Q: A phenylalanine sits on a loop of this target, an ATP-grasp domain-containing protein from bacteria, with a leucine and an aspartate close by. How does the starting nanobody meet it?

Target: MLKGMNADVSEHNAKRVLAEYGIPVTREALAKSRDEALEAARAIGYPVAIKVQSPDISHKTEARALRLDIASGDELASAYEEVLANARAYKKGARIDGVLVQEMMTDGIEAILGVTNDPLFGPAVMFGLGGIFAEVLKDVSFRLAPVTASVAREMVEEISGYPVLAGARGRPRADVDALVGAITRVSALAIDLKDCISELDVNPLFVFPAGRGVKAADALIRPKTVEEKIRQD

Starting binder: EVQLVESGGGLVQAGGSLRLSCAASGSTGISFLRRWYRQAPGKQRELVASILGAPGTEYVDSVKGRFTISRDNAENTLYLQMNSLKPEDTAVYYCWDKVFGRHRKEYWGQGTQVTVSS

Structure prediction before any mutation:
């Protein structure tokens, strides 16, 4: 799937790659019609989210090409048509792969995992908590791949926001063991695909209470360009 | 929009030291990987050093042991400590940043001149 590609991998396909590496992903299905979307939602169970999948639209919120908290089939049927209309209005001629129907995540702590290839380092892995922690406070940690479980635990524990995961002030502890596992698997993916991928973004990765694991809800893979492949060889 | 501004360049005698700084202004993104590059007159821009974090630093062979890259993520500032400078280190030095996430962009500074006299 990734070999020979020079364009961003869709969210749905990126999550399929993650799943092949044993990184849990949200329950979801790509619908090519409204009836398929309704069938997917019945199988997944309401509430659901829907997202237009298009190689030409990377900012789905700005395009109004997604809807969250869809509680019924009637609401879904309406939202399906609305998000497609919005996507087409946002970018005329946009290629539409379909509409992703996805389970809603209602609990858990949002985390971010990232991969970038560097000409000197090779693949490097990033971890942070979502929202204000990573984006405003820059509260992130980095390591070179491969990342072992012990090093991944260091990555998780060294961020300033770690008490959020550790259950400070009576909060339930997060599943740090599953988060560590996801980091090591992302690291393995980065090593295996170092000649194929330039960057990977898993945002959000939900970290549930202890014993309940993690799930990747959104992902992006950027393949290497032809020029990047030539220069780095 | 992010702007990177280098400072700390200048004229120095061989064997001397300089510390370069690169401050970022504008939007806030996750700075995953930062680099210093340099371009000598008539030459291609070349990578000098990369930093992920301590101990995640790497250098090209010609500066290893003499240059130290460091960063302050909270202040979004990148540094290059250059010791034991040689005339061949004479170049315009550029900082580089690549913002992680959906708005992925590469940013280059305007450069700061380093001149090492023999």
């Amino acid at each position: 799937m990734l070999k020979g590609m020079n364009a961003d991998v869709s969210e749905h396909n990126a999550k399929r790659v993650l799943a092949e590496y044993g990184i849990p992903v949200t329950r979801e299905a790509l619908a090519k019609s409204r009836d398929e979307a309704l069938e997917a939602a019945r199988a997944i169970g309401y509430p659901v989210a829907i997202k237009v999948q298009s190689p030409d639209i990377s900012h789905k919120t700005e395009a109004r090409a997604l809807r969250l908290d869809i509680a019924s089939g009637d609401e879904l049927a309406s939202a399906y048509e609305e998000v497609l209309a919005n996507a087409r209005a946002y970018k005329k001629g946009a290629r539409i792969d379909g509409v992703l129907v996805q389970e809603m995540m209602t609990d858990g702590i949002e985390a971010i995992l990232g991969v970038t290839n560097d000409p000197l380092f090779g693949p490097a892995v990033m971890f942070g908590l979502g929202g204000i922690f990573a984006e405003v406070l820059k509260d992130v940690s980095f390591r070179l791949a491969p990342v072992t479980a012990s090093v991944a635990r260091e990555m998780v524990e060294e961020i300033s926001g770690y008490p959020v995961l550790a259950g400070a002030r009576g909060r339930p502890r997060a599943d740090v063991d599953a988060l560590v596992g996801a980091i090591t698997r992302v690291s393995a993916l980065a090593i295996d695909l170092k000649d194929c991928i330039s960057e990977l973004d898993v945002n959000p990765l939900f970290v549930f209470p202890a014993g309940r694991g993690v799930k990747a809800a959104d992902a992006l893979i950027r393949p290497k360009t032809v020029e990047e492949k030539i220069r780095q060889d | 929009e992010v702007q990177l501004v280098e400072s700390g360049g200048g004229l120095v005698q061989a064997g001397g030291s300089l510390r370069l700084s690169c401050a970022a202004s504008g939007s806030t993104g996750i700075s995953f990987l930062r680099r210093w590059y340099r371009q000598a007159p008539g030459k291609q821009r070349e990578l000098v050093a990369s930093i992920l974090g301590a101990p995640g630093t790497e250098y090209v062979d010609s500066v290893k042991g003499r240059f130290t890259i460091s960063r302050d993520n909270a202040e979004n500032t990148l540094y290059l400590q250059m010791n034991s400078l040689k005339p061949e280190d004479t170049a315009v030095y550029y900082c580089w940043d690549k913002v992680f996430g959906r708005h992925r962009k590469e940013y280059w500074g305007q450069g700061t001149q380093v001149t090492v006299s023999s």

A: All structures and binding outcomes here are computed predictions, not measurements. Numbering runs sequentially along each chain, without an antibody scheme. That phenylalanine is target F121, and binder L33, S50 and E58 rest against it, while binder R35 and S50 hold target D118. Binder F32 and L52 cover target A124 and F142 on the strands, and CDR3 pairs positive side chains with target E199, D201 and D218.

Q: What comes of F to M at position 32 in CDR1, S to W at 50 and L to D at 52 in CDR2, and K to H at 98 in CDR3?

A: This variant underperforms the start by a wide margin in silico. It has no reliable pose, so only the old contacts offer clues. Aspartate puts a charge where leucine lay against target A124 and F142, and bulky tryptophan replaces a serine hydrogen-bonded to target D118. Either could hurt, but no edit is isolated. The start remains the working design.

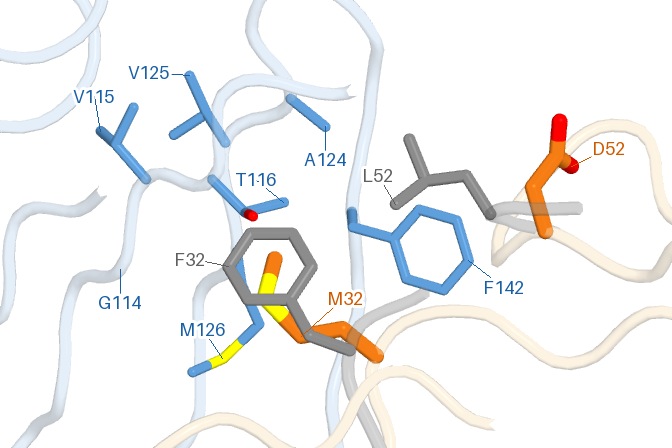
F to M at 32 and L to D at 52 near target A124, M126 and F142, with old side chains gray, new ones orange and target residues blue. These views use one predicted model apiece and draw its polar contacts as dashes; the text counts only contacts that most of the models share.

Q: And R to G at position 102, in CDR3?

A: It underperforms in silico and is dropped. Arginine forms salt bridges with target D201 and D218 and a hydrogen bond to the N203 backbone, whereas glycine finds no lasting partner. The pose shifts, and binder H103 leaves target H59. Losing that anchor plausibly explains the cost in this setting.

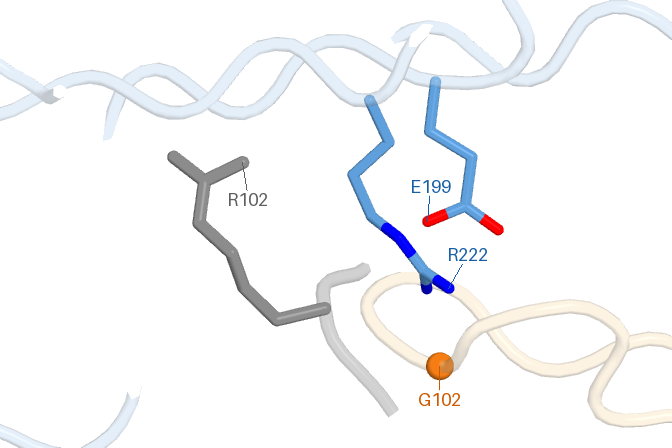
R to G at 102, with the old binder laid onto the new pose beside target E199 and R222.

Q: Suppose R to G at position 102 comes with F to Y at 100 and, in CDR2, T to A at 57 and E to K at 58?

A: Together they outperform the working design in silico, and all four are carried forward. In a shifted pose, the backbone of binder G102 hydrogen-bonds to target E135. Binder Y100 keeps target M126 but leaves G114 and D201. Binder K58 lies against target L120 and F121 as glutamate did, and position 57 still only grazes F121. The other edits seem to offset the missing arginine, though none can be credited alone.

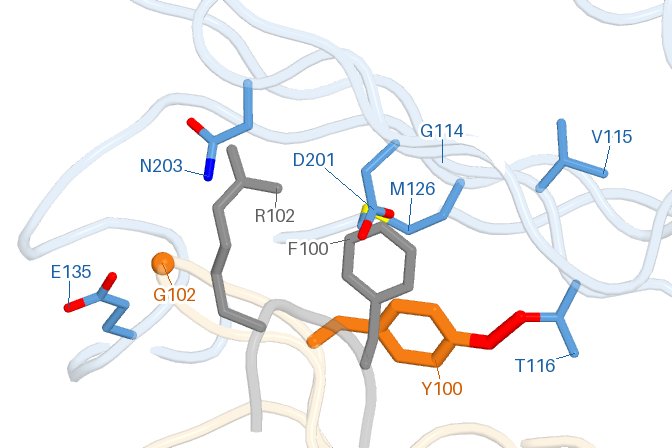
F to Y at 100 and R to G at 102, with target M126, E135, D201 and N203.

Q: What about S to G at position 27 and F to Y at 32 in CDR1, plus L to S at 52 and Y to F at 59 in CDR2?

A: The set underperforms heavily in silico and is discarded. No dependable pose emerges. Binder S27 and Y59 hardly reach the target beforehand, but binder F32 meets target F142, and binder L52 meets target F121 and L144. Adding hydroxyls at these hydrophobic contacts, while shrinking the leucine, is a likely but unproven cause.

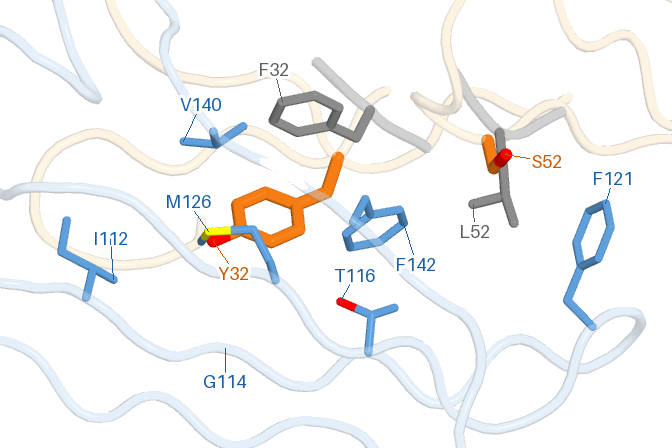
F to Y at 32 and L to S at 52, laid onto the earlier pose near target F121, M126 and F142.

Q: How do S to N at position 27 and K to Y at 105 fare?

A: They roughly match the working design in silico and are not kept. Position 27 loses a faint touch on target K138, and neither side chain at 105, in CDR3, engages the target steadily. Both positions appear peripheral.

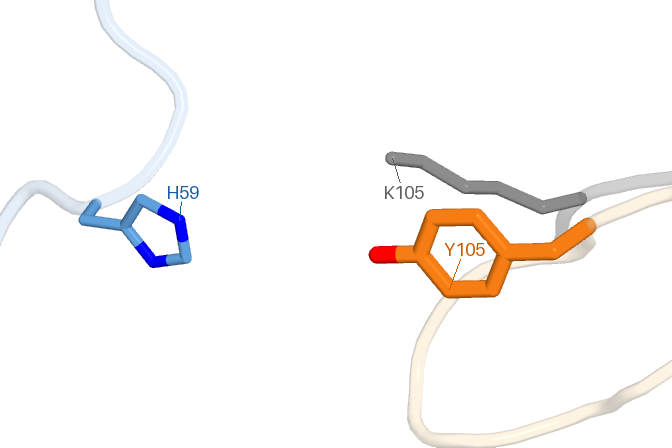
K to Y at 105, with target H59.

Q: Take F to V at position 32, L to P at 52, G to H at 102 and R to K at 104. What happens?

A: In silico, this variant underperforms severely, so the working design stands. It cannot be placed on the target with confidence. Valine offers less surface than the ring that met target F142, proline may distort CDR2 beside target F121 and L144, and histidine may not suit the backbone shape that reached target E135. Lysine keeps the charge that paired with target E199 and D201. The individual effects cannot be separated.

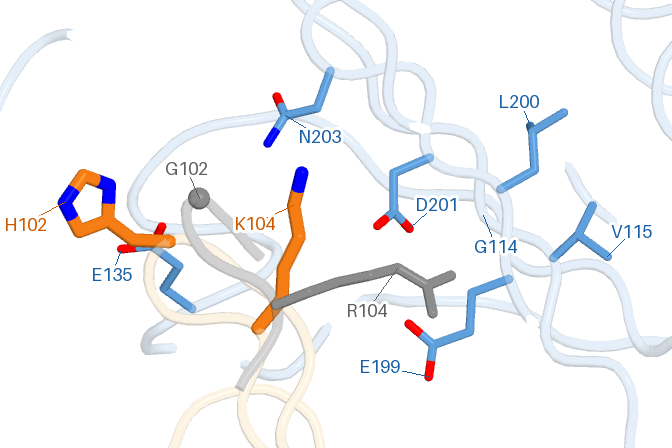
R to K at 104 and G to H at 102, with target E135, E199, D201 and N203.

Q: Within CDR2, what of P to G at position 55 and G to A at 56?

A: The pair outperforms in silico and joins the working design. Glycine at 56 only brushes target F121, while alanine's methyl group settles against the ring. Position 55 has no stable contact either way, though removing proline may let the loop relax. The gain could come from either edit or both.

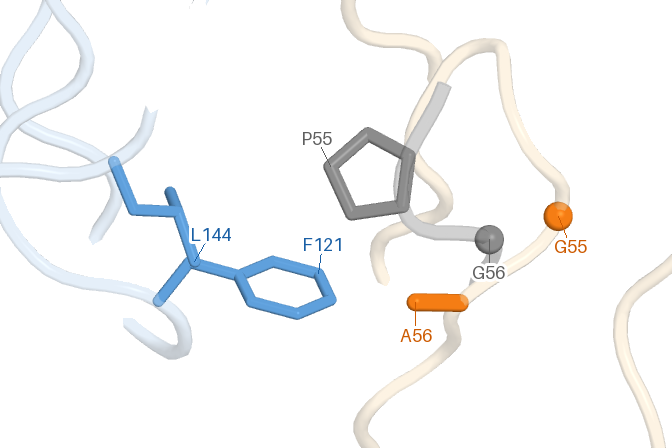
G to A at 56 and P to G at 55, with target F121 and L144.

Q: And Y to R at position 100, in CDR3?

A: Arginine underperforms in silico, so tyrosine stays. Both lie against target M126, and a hydrogen bond to target D201 becomes a salt bridge. However, binder R104 loses its hydrogen bonds to target T116 and the V115 backbone, along with its packing against E199. The two arginines may compete for one acidic patch, so a new salt bridge need not be a net gain.

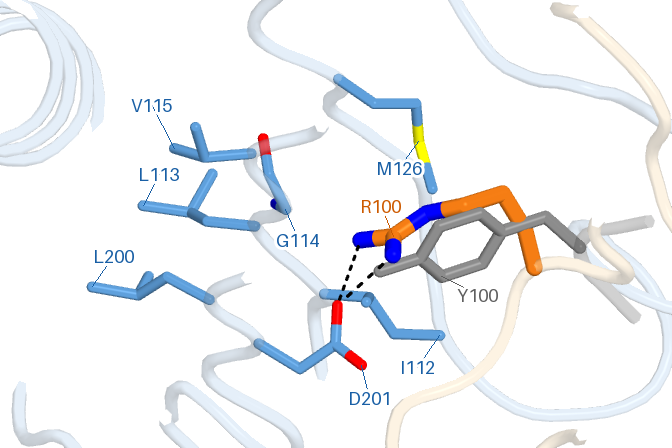
Y to R at 100, with target V115, M126 and D201.

Q: What do I to V at position 30 and F to L at 32 do in CDR1?

A: They come out about level in silico and are left behind. Valine keeps isoleucine's contacts with target K138 and V140, while leucine keeps target F142 and adds M126. This suggests that position 32 can do without an aromatic ring.

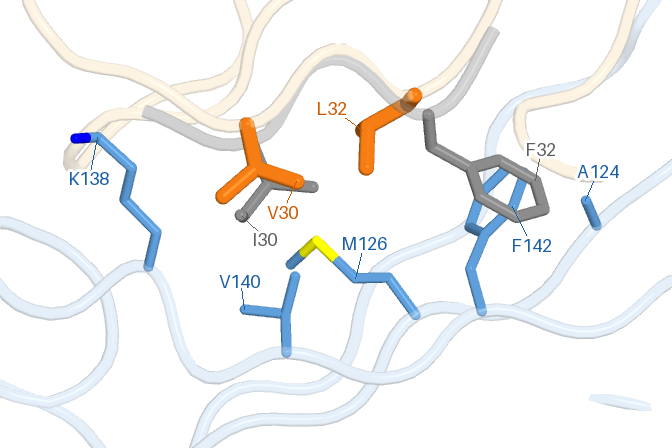
I to V at 30 and F to L at 32, with target M126, K138, V140 and F142.

Q: In the same loop, how about G to D at position 29 and L to Y at 33?

A: Performance in silico is much the same, and neither is adopted. Leucine meets only target D118, whereas tyrosine also reaches T116, F121, A124 and L144 and hydrogen-bonds to the target backbone. Meanwhile, position 29 loses its slight touch on target K138, and CDR3 loses hydrogen bonds to target N203 and T116. Gains and losses may cancel.

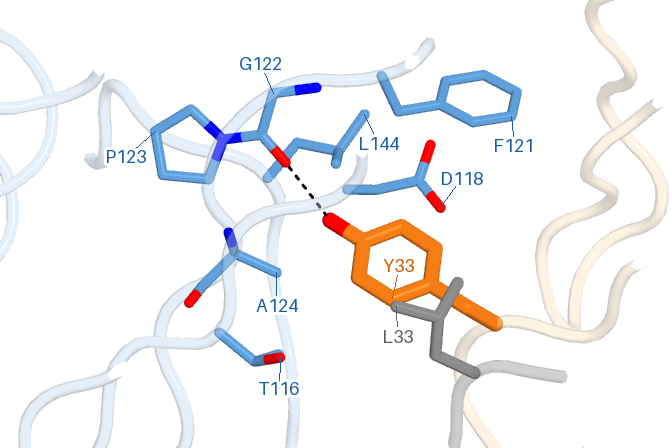
L to Y at 33, with target T116, D118, F121, A124 and L144.

Q: Consider L to I at position 33, L to Y at 52, Y to H at 59 and R to N at 104. How do they compare?

A: The variant is on a par in silico, leaving the working design unchanged. Binder I33 retains target D118, binder Y52 retains target F121 and L144, and position 59 still skims target L120. Asparagine gives up arginine's hydrogen bonds and its salt bridges to target E199 and D201. The contacts do not explain why no cost shows.

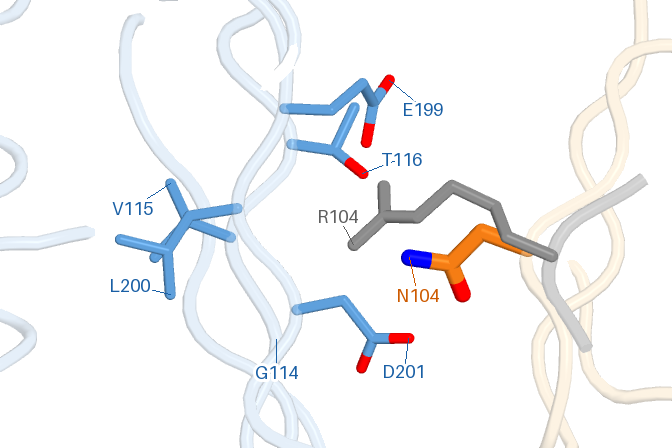
R to N at 104, with target T116, E199 and D201.

Q: What if R to N at position 104 accompanies G to Y at 29, F to I at 32 and R to H at 35?

A: That also runs about even in silico and is set aside. Binder Y29 gains packing against target K138, binder I32 keeps target F142, and binder H35 holds target D118 by a hydrogen bond instead of a salt bridge. The polar network at 104 disappears again, suggesting that it matters less than its extent implies.

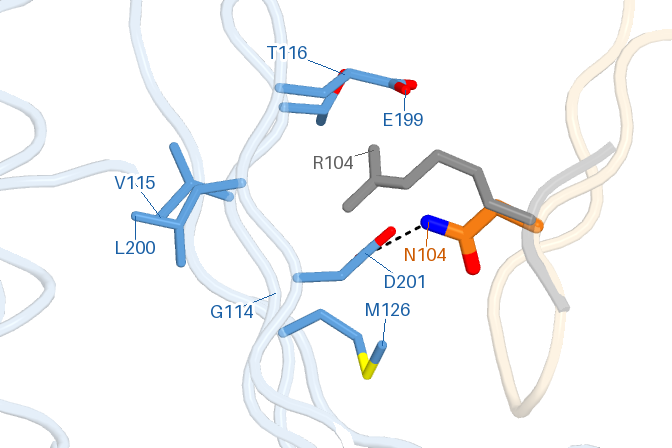
R to N at 104, with target M126, E199 and D201.

Q: And A to D at position 54 and A to T at 57 in CDR2, with G to D at 101 and R to K at 104 in CDR3?

A: There is little difference in silico, and none is retained. Neither aspartate has a steady partner, and position 57 remains at the edge of target F121. Lysine preserves arginine's hydrogen bonds and its salt bridges to target E199 and D201, so that edit alone probably does not explain the earlier loss of a pose.

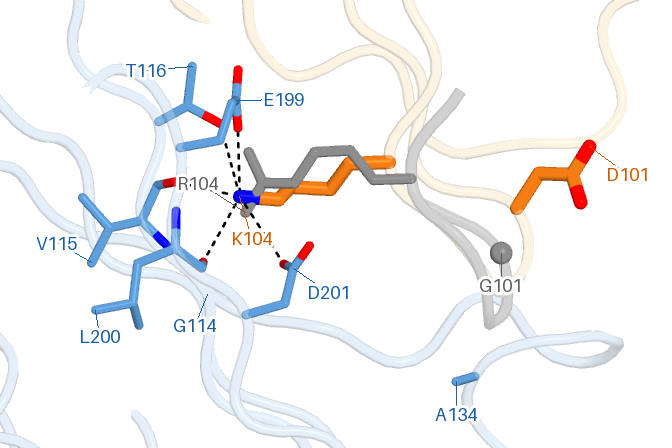
R to K at 104 and G to D at 101, with target T116, A134, E199 and D201.

Q: What does K to L at position 98, in CDR3, do?

A: Leucine outperforms lysine in silico and enters the working design. It trades a salt bridge with target E199 for packing against target T116. Binder F32 picks up target A124 and binder Y100 picks up target V140, while binder I30 leaves target K138 and V140. Burying a charge means stripping away water, so a nonpolar side chain may fit here at lower cost.

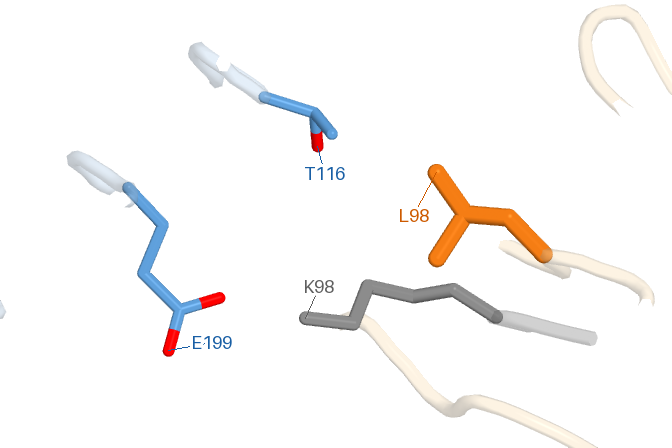
K to L at 98, with target T116 and E199.

Q: Which design is best overall?

A: This one, which far outperforms the start in silico and has a confidently predicted interface. It carries G55, A56, A57, K58, L98, Y100 and G102.

Final binder: EVQLVESGGGLVQAGGSLRLSCAASGSTGISFLRRWYRQAPGKQRELVASILGAGAAKYVDSVKGRFTISRDNAENTLYLQMNSLKPEDTAVYYCWDLVYGGHRKEYWGQGTQVTVSS

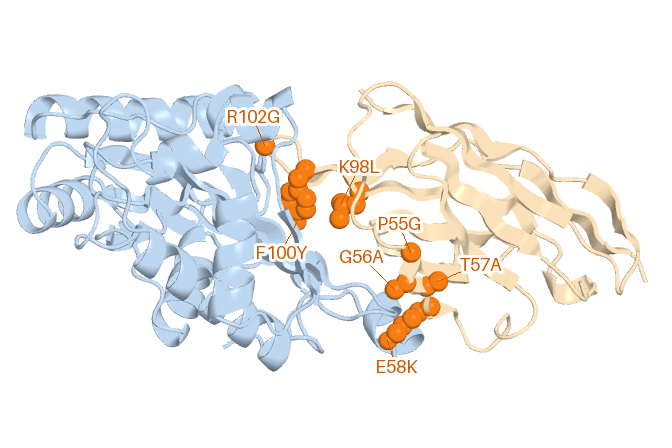
The whole final complex, with the target pale blue, the binder pale orange and side chains that differ from the start as orange spheres.

Q: So what does this target want from a binder?

A: The predictions favor nonpolar cover for target L120, F121, F142 and L144, supplied by binder F32, L47, L52, A56 and K58, presumably through its carbon chain. Leucine or isoleucine at 32 and tyrosine at 52 are tolerated in the combinations seen. Target D118 pairs with hydrogen-bond donors at binder positions 35 and 50.

In CDR3, they favor leucine at 98 against target T116, and tyrosine over arginine at 100 against target M126, V140 and F142. Binder G102 bonds through its backbone to target N203, but is favored only with its companion edits. Binder R104 pairs with target E199, yet appears replaceable.

They argue against aspartate, serine or proline at 52: every variant without a reliable pose has one of these, although each also alters 32 and other positions. Extra contacts or salt bridges alone do not ensure better predicted binding.